Side-chain replacements in a minibinder for a Bacteroidota four helix bundle protein

Target, a four helix bundle protein from Bacteroidota: MEERSVIKSFRDLEVYQFSFEAAMQIFQMTRNFPKDEMYSLTSQIVRSSRSVPANISEGWAKRKFEGVFKQHLIHALGSCAETTTWLDFAQACEYLENESFEKNRENYKRIGMMLNKLHKRWQSF

Starting design, a minibinder of 90 residues: SLEALKRMVREFPGVSPPDARAFAERLTEVLRRLLPGERNPRFRRLIRVLIDQIAELANPEDVTDEDFYAALKAVIKGAQYLIEHYEAAQ

In silico complex, binder last:
């Protein structure tokens, strides 16, 4: 029964699951950032990282319209790039240990590749 | 002077995906002009981060104009962060 409904919800998408977990890792990591960044770098990286799965889920809801879904995937890619930008800034500001930086940067590289693959393969139906 | 960088950031909303690469080249030149006069190690690192991020936008070479533009938008947000913190340090 459940086997036949492998993809019923955006929650069944690998890229959604991985980007959700990656966003949770970003949230936990930023807890150690300086308070001065609370309404600057911290808020921006948390927001951009959460925007990735949010755009995936919104696009999925509109997937009957192929162009609309793909546009949301492009927006998710943009949020991926933004999160990477903030990771690089956090590293340059010395807020991150190298291991944490490399892990999270690799996560967002992988998410970007998944989004590109989904964007290329998506067909209405 | 930060004025050229601020002008680039203000102009970005009018840039379309086909023009993004030329804009990024000009942005890199503006950023490079900031390095010689900047004595603060943190700001030098941030400027270098932005330059390196722009250089990475064309990898792989088959990046579409739309993907380039989306990634450039993130670099512009980084430039805005730099401007805000640079002026606060003056």
């Amino acid at each position: 029964m459940e086997e036949r409904s492998v993809i019923k919800s955006f929650r069944d998408l690998e890229v959604y699951q991985f980007s959700f977990e990656a966003a949770m890792q970003i949230f936990q990591m930023t807890r150690n950032f300086p308070k001065d960044e609370m309404y600057s770098l911290t808020s921006q990286i948390v927001r951009s990282s959460r925007s990735v799965p949010a755009n995936i889920s919104e696009g999925w809801a509109k997937r009957k319209f192929e162009g609309v879904f793909k546009q949301h995937l492009i927006h998710a890619l943009g949020s991926c790039a933004e999160t990477t930008t903030w990771l690089d800034f956090a590293q340059a500001c010395e807020y991150l240990e190298n291991e944490s930086f490399e892990k999270n940067r690799e996560n967002y590289k992988r998410i970007g590749m998944m989004l590109n693959k989904l964007h290329k393969r998506w067909q209405s139906f | 002077s930060l004025e050229a960088l601020k002008r680039m950031v203000r102009e970005f909303p009018g840039v379309s995906p086909p023009d993004a690469r030329a804009f990024a080249e000009r942005l890199t030149e503006v950023l490079r002009r900031l390095l010689p006069g900047e004595r603060n190690p943190r700001f030098r690192r941030l400027i270098r981060v932005l330059i390196d991020q722009i250089a990475e936008l064309a990898n792989p070479e088959d990046v579409t104009d739309e993907d380039f533009y989306a990634a450039l938008k993130a670099v512009i947000k980084g430039a805005q962060y730099l401007i805000e913190h640079y002026e606060a340090a003056q």

The site was a mostly helical face of the target, where A81, T85, W86, F89 and A92 lay among the acidic residues E37, E82 and D88. The starting binder met it with R45, L46, V49, L50 and Q53 from helix 3, and with A74, K77 and Y81 from helix 4. However plausible they look, the structures and binding effects described here were predicted, not measured. Each candidate was made from the best design up to that point, called the current lead, and compared with it. All replacements were in the binder.

1. R45E ranked lower than the starting design. In helix 3, the arginine had donated a hydrogen bond to the backbone of target A92. Glutamate still rested against A92, but its carboxylate cannot act as a donor, and the missing bond probably explained the drop.

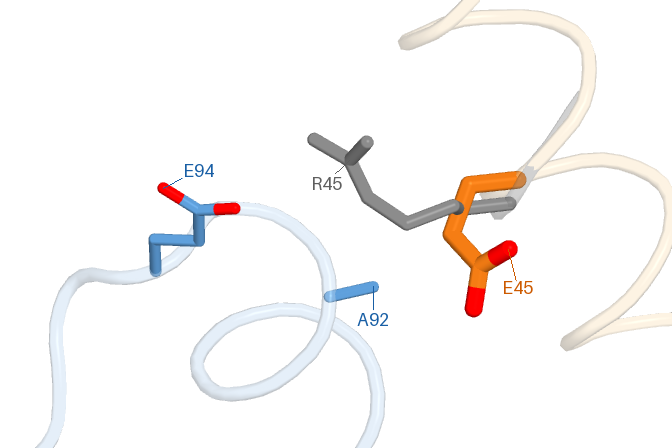
R45E near target A92 and E94, with the old side chain in gray, the new one in orange and the target's residues in blue. The close-ups each come from a single predicted structure, whose polar contacts are dashed; a bond that most other predictions lack is treated as absent in the text.

2. For K77R, the predicted effect was negative. The lysine, in helix 4, had lain against target E82 and W86 and formed a salt bridge with E82. Arginine touched both residues but lost the bridge. Positive charge alone was apparently not enough, and the reach and compact tip of lysine may have suited the spot better.

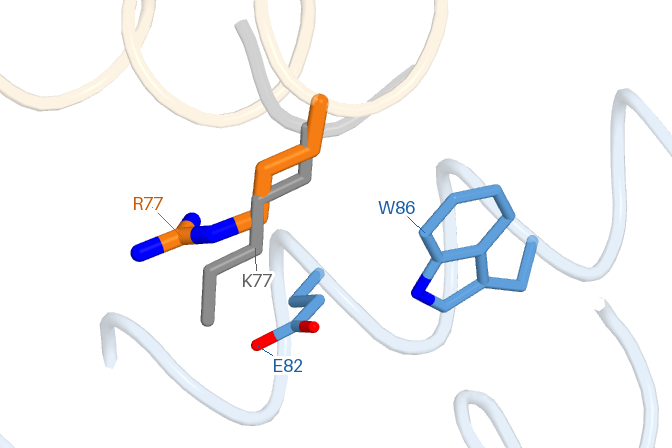
K77R beside target E82 and W86.

3. L57Y+P60E ranked far higher and became the current lead. In helix 3, L57 had made no lasting contact with the target, and tyrosine only grazed target A81. Loop position 60 had no steady partner before or after. Elsewhere, binder R45 settled against target A92 and binder Q53 gained a hydrogen bond to target T85. The binder may have been seated a little differently, but the direct contacts did not explain so large a gain, and neither replacement was tested alone.

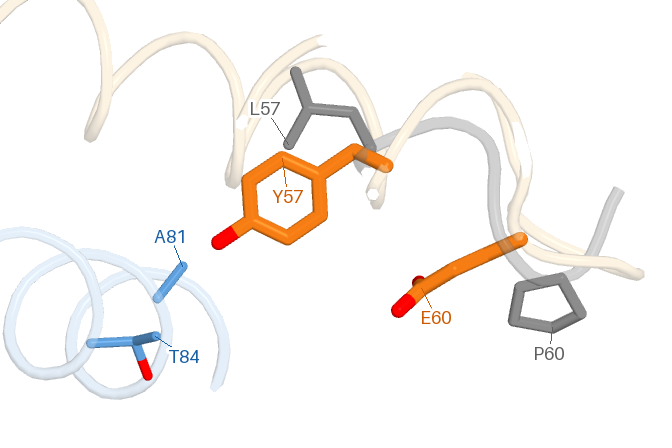
L57Y+P60E with target A81 and T84.

4. R42W+R45I had a strongly negative predicted effect. Both positions were in helix 3. Tryptophan kept the contact of R42 with target C93 but lost its hydrogen bond to target Y95, while isoleucine touched target A92 without bonding to its backbone. Binder L46 and Y81 also lost packing against target C93 and E37, respectively, although the backbone of binder D62 gained a hydrogen bond to target K120. Hydrophobic bulk seemed a poor substitute for the polar ends of the arginines.

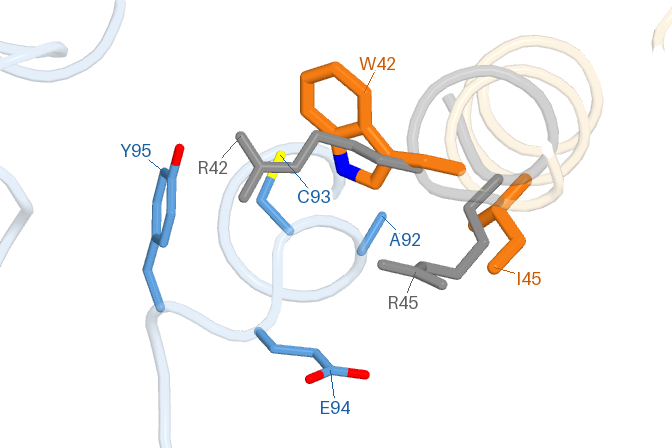
R42W+R45I with target A92, C93, E94 and Y95.

5. With R45H+V75K, the candidate ranked far lower than the current lead. Histidine, shorter than arginine, stayed against target A92 but lost the backbone hydrogen bond, as glutamate and isoleucine had. In helix 4, V75 had only brushed target T85, and lysine formed a hydrogen bond to it. Placing a charge so close to the interface may have carried a cost of its own, but the two effects could not be separated.

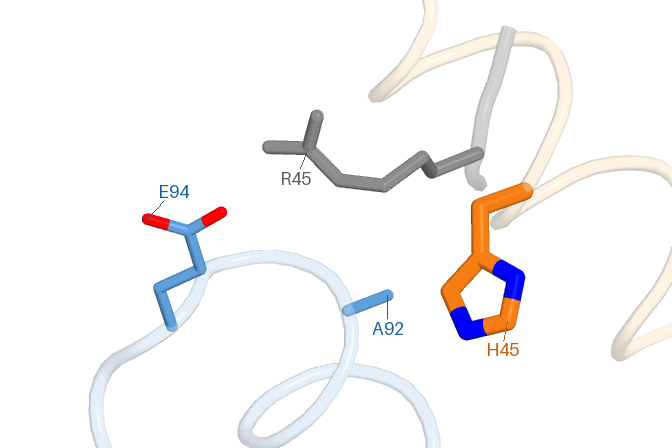
R45H next to target A92 and E94.

6. The predicted effect of L50R was strongly negative. This helix 3 leucine had packed against the ring of target F89. With arginine, the binder could not be placed reliably on the target, so no new contacts could be read. A long, charged side chain probably did not fit into this hydrophobic part of the interface.

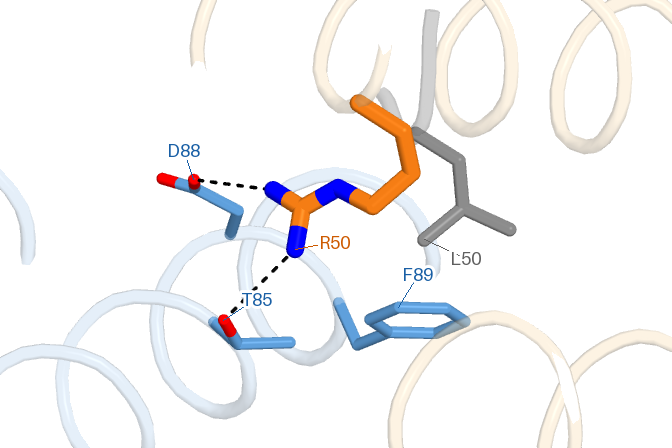
L50R with target T85, D88 and F89.

7. K77Y+G78V ranked far lower. In helix 4 of the current lead, K77 paired with target E82, and binder G78 lay in faint contact with target T85, W86 and F89. The candidate gave no trustworthy model of the complex. Tyrosine removed the charge needed for the salt bridge, and valine added bulk where there may have been little room, so either could have been responsible.

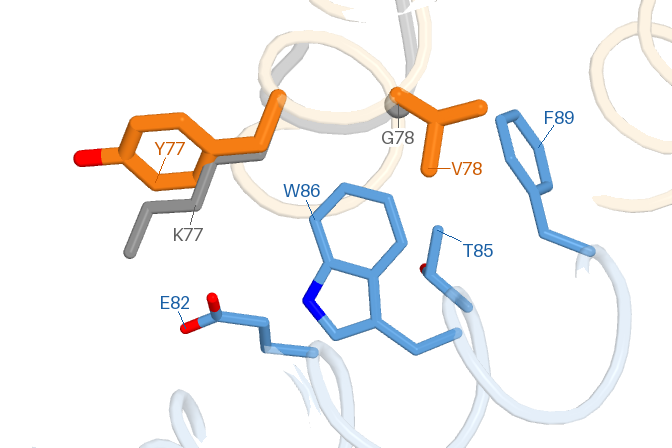
K77Y+G78V laid onto the earlier design's pose, with target E82, T85, W86 and F89.

8. Q53L had a positive predicted effect and was carried forward. The helix 3 glutamine had packed against target T85 and formed hydrogen bonds to target T85 and D88. Leucine kept only the packing against T85. A polar group must shed water to bond within an interface, so those hydrogen bonds may have been worth less than a nonpolar contact from a residue that also favors helices.

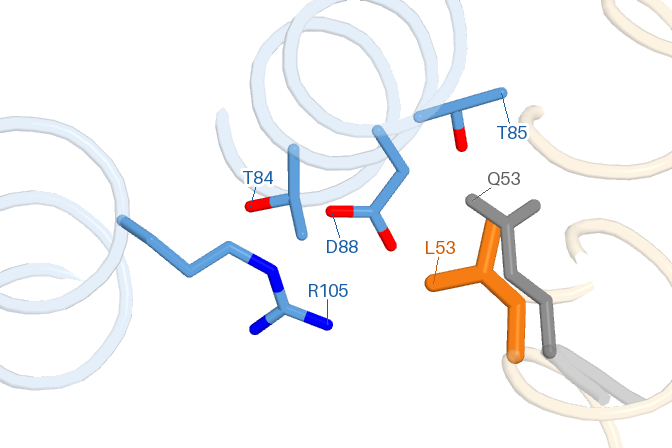
Q53L among target T84, T85, D88 and R105.

9. G78S ranked far lower than the current lead. The helix 4 glycine had scarcely touched target T85, W86 and F89, whereas serine pressed against W86 and F89. The likely reading was that glycine let the helix approach these rings closely, and that even a small polar side chain crowded them. That also fitted the earlier candidate containing G78V.

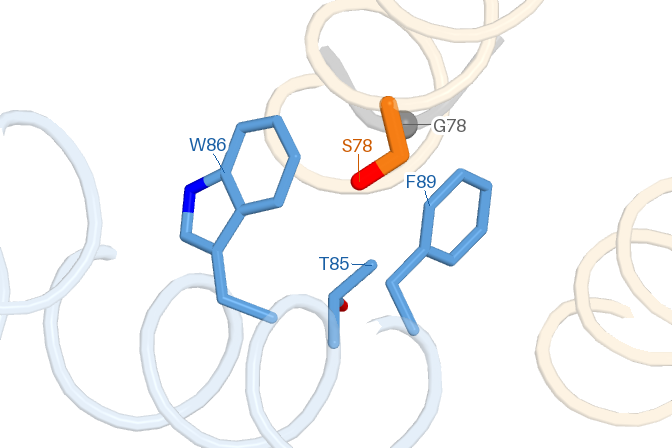
G78S facing target T85, W86 and F89.

10. For D62G+K77D, the predicted effect was negative. Loop position 62 remained in marginal contact with target K120. Aspartate at 77 still touched target W86, but it put a negative charge next to target E82 in place of the salt bridge. Binder R42 also lost its salt bridge with target E37 and its hydrogen bond to target Y95. The charge reversal seemed the likelier cause, though it was not tested separately.

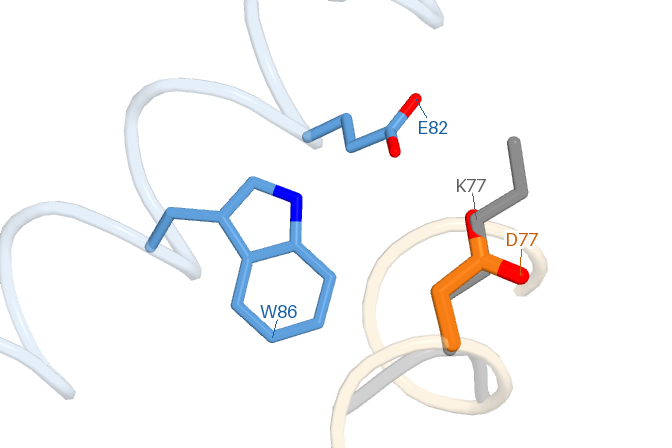
K77D beside target E82 and W86.

11. The E56R candidate ranked lower. In the current lead, this helix 3 glutamate formed a salt bridge with target R105. Arginine brought a positive charge close to that same residue, and the switch from attraction to repulsion plausibly accounted for the result.

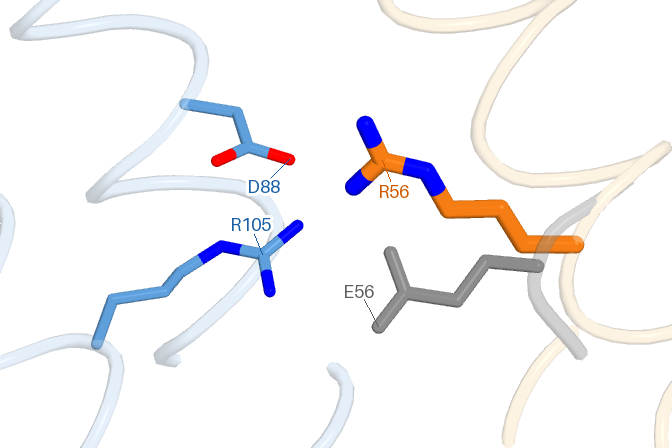
E56R with target D88 and R105.

12. A71D+A74S gave a large negative predicted effect. In helix 4, aspartate at 71 made fuller contact with target A81 than alanine had. Serine at 74 kept the packing against target A81 and E82, and added hydrogen bonds to the target's A81 backbone and to T85. The cost of burying polar groups, one of them an acid on an already acidic face, may have outweighed the added contacts. The share due to each replacement was unknown.

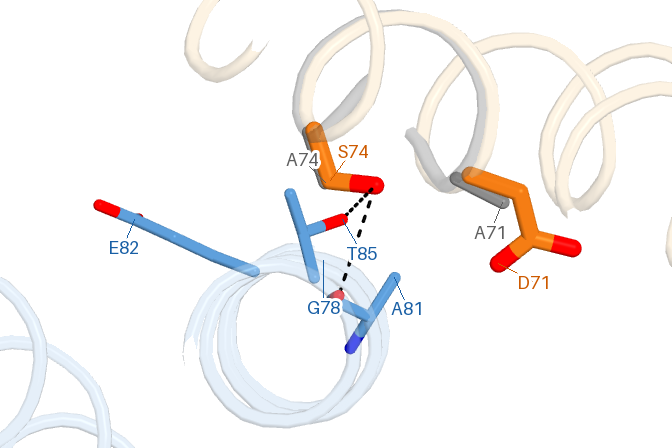
A71D+A74S with target G78, A81, E82 and T85.

13. L53P ranked far lower. Leucine had rested on target T85, and proline made no lasting contact. The salt bridges from binder R42 to target E37 and from binder E56 to target R105 also disappeared, while binder R45 gained one with target E94. Proline lacks the backbone NH that helical hydrogen bonding needs, and changes this far apart suggested that helix 3 had bent or shifted.

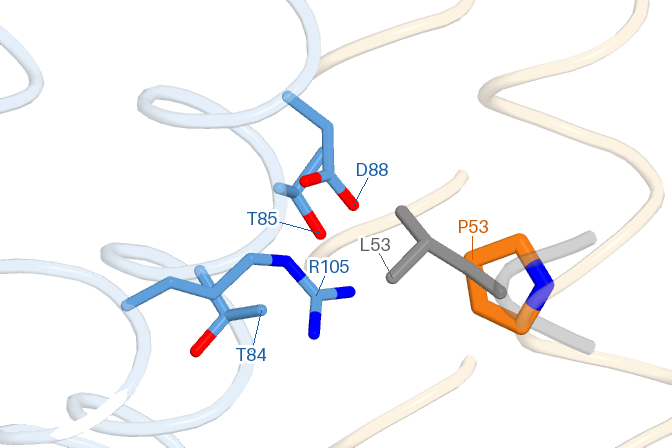
L53P among target T84, T85, D88 and R105.

14. The predicted effect of E56Q+A74Y was strongly negative. Neutral glutamine at 56 lost the salt bridge to target R105. Tyrosine at 74 kept contact with target A81 and E82 and reached target G78, forming a hydrogen bond to its backbone. Binder V49 came away from target D88, while binder R45 gained packing and a salt bridge with target E94, and binder Y81 reached target C93. The large ring may have displaced the binder, adding to the cost of the lost charge pair.

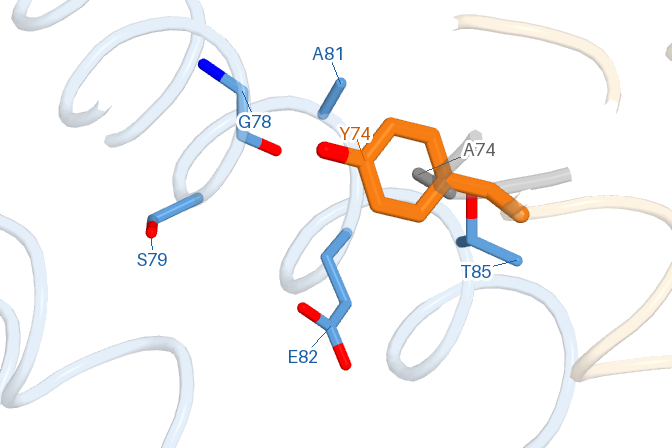
A74Y with target G78, S79, A81, E82 and T85.

15. V49A+A70V left the ranking about the same and was not kept. In helix 3, alanine at 49 held the contact with target F89 but no longer reached target D88. In helix 4, A70 had skimmed target I74 and G78, and valine sat more firmly on that glycine. Binder R45 gained packing and a salt bridge with target E94, and binder L46 met target A92. Either both replacements were tolerated or their effects cancelled.

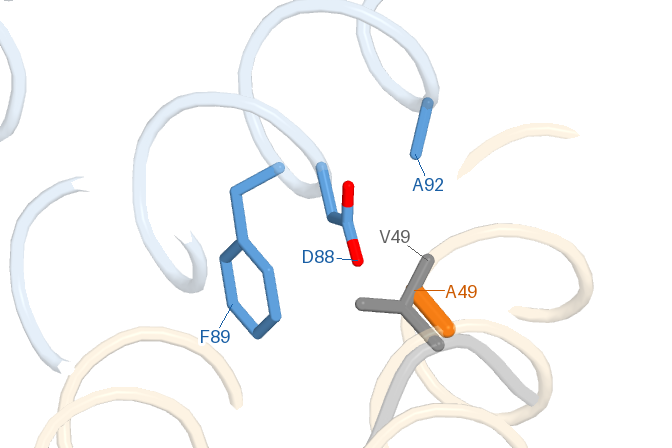
V49A near target D88, F89 and A92.

16. With A71W+H85N, the candidate ranked lower. Both positions were in helix 4. Tryptophan packed against target A81, which alanine had hardly reached, while asparagine lost the light contacts of binder H85 with target E37 and S40. The indole may have been too bulky, or the histidine more useful than it looked. The contacts did not settle which.

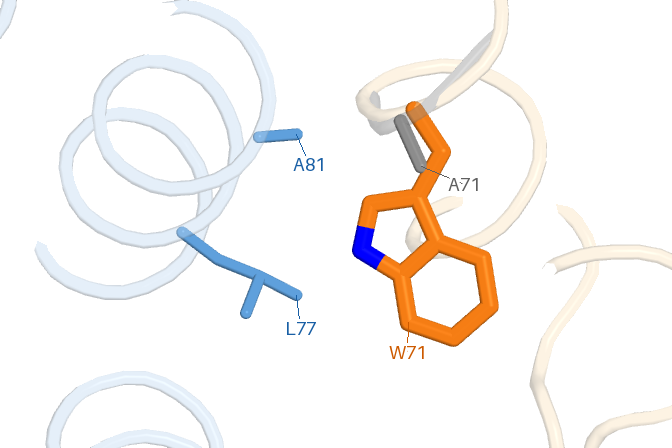
A71W beside target L77 and A81.

17. D67I+A71Q ranked higher and became the current lead. In helix 4, D67 had made only glancing contact with target I74, L77 and N116. Isoleucine packed against target L77 and H119, and glutamine at 71 against target A81. Exchanging a carboxylate for a hydrophobic side chain beside a leucine plausibly helped, though neither replacement was isolated. Aspartate and tryptophan at 71 had also reached A81 in lower-ranked candidates, so that contact was no guarantee of a gain.

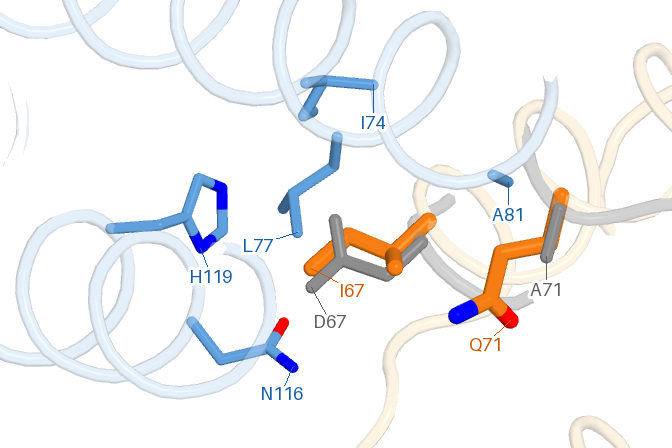
D67I+A71Q with target I74, L77, A81, N116 and H119.

18. The predicted effect of D52N+A70V was about neutral, and the current lead stayed in place. Position 52, in helix 3, had no steady target contact as either aspartate or asparagine. Valine at 70 turned the faint contacts of alanine with target I74 and G78 into firmer packing. As in the other candidate containing A70V, this brought no evident advantage.

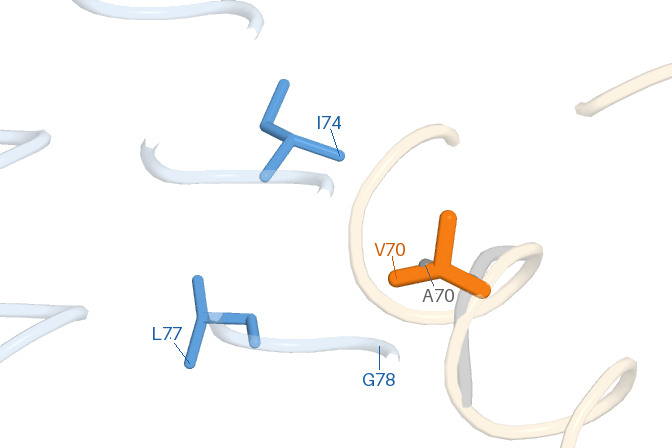
A70V near target I74, L77 and G78.

The best design overall was candidate 17, which carried Q53L+L57Y+P60E+D67I+A71Q. It ranked far higher than the starting design, and its interface was predicted with confidence.

Final sequence: SLEALKRMVREFPGVSPPDARAFAERLTEVLRRLLPGERNPRFRRLIRVLIDLIAEYANEEDVTDEIFYAQLKAVIKGAQYLIEHYEAAQ

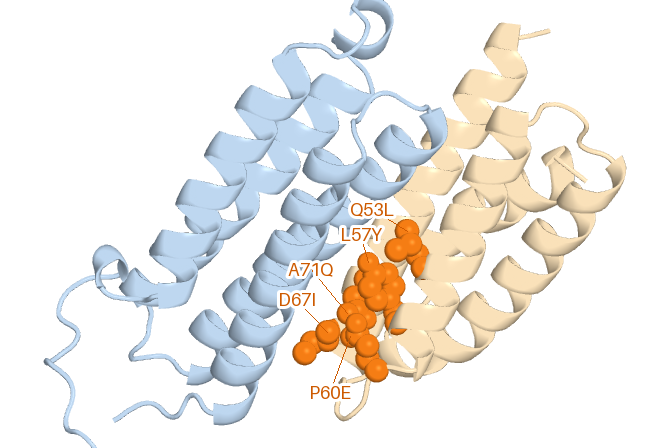
The whole final complex, with the target in pale blue, the binder in pale orange and the side chains that differ from the start as orange spheres.

Against this target, the predictions favored a binder with a closely fitting, largely nonpolar center. On helix 3, that meant hydrophobic L46, V49 and L50 around target F89, and leucine in preference to glutamine at 53, against target T85. On helix 4, it meant small residues where the chains came closest: glycine at 78, opposite target W86 and F89, and probably alanine at 74, over target A81 and E82. Binder Y81, which was never varied, covered target L41, W86 and F89 and formed a hydrogen bond to target E37. Binder I67 and Q71 extended the packing to target L77, H119 and A81. They were supported only as a pair, as were binder Y57 and E60.

Around that center, the predictions favored specific polar partners. These were lysine at 77 for target E82, glutamate at 56 for target R105, arginine at 45 for the backbone of target A92, and probably arginine at 42 for target E37 and Y95. Binder D62 also paired with target K120 in the final model. The predictions disfavored a positive charge at 50, proline within helix 3, a side chain added at 78, and like charges facing target E82 or R105. Candidates with a polar or bulky residue at 74 also ranked far lower, and extra hydrogen bonds or packing were not in themselves a reliable sign of better predicted binding.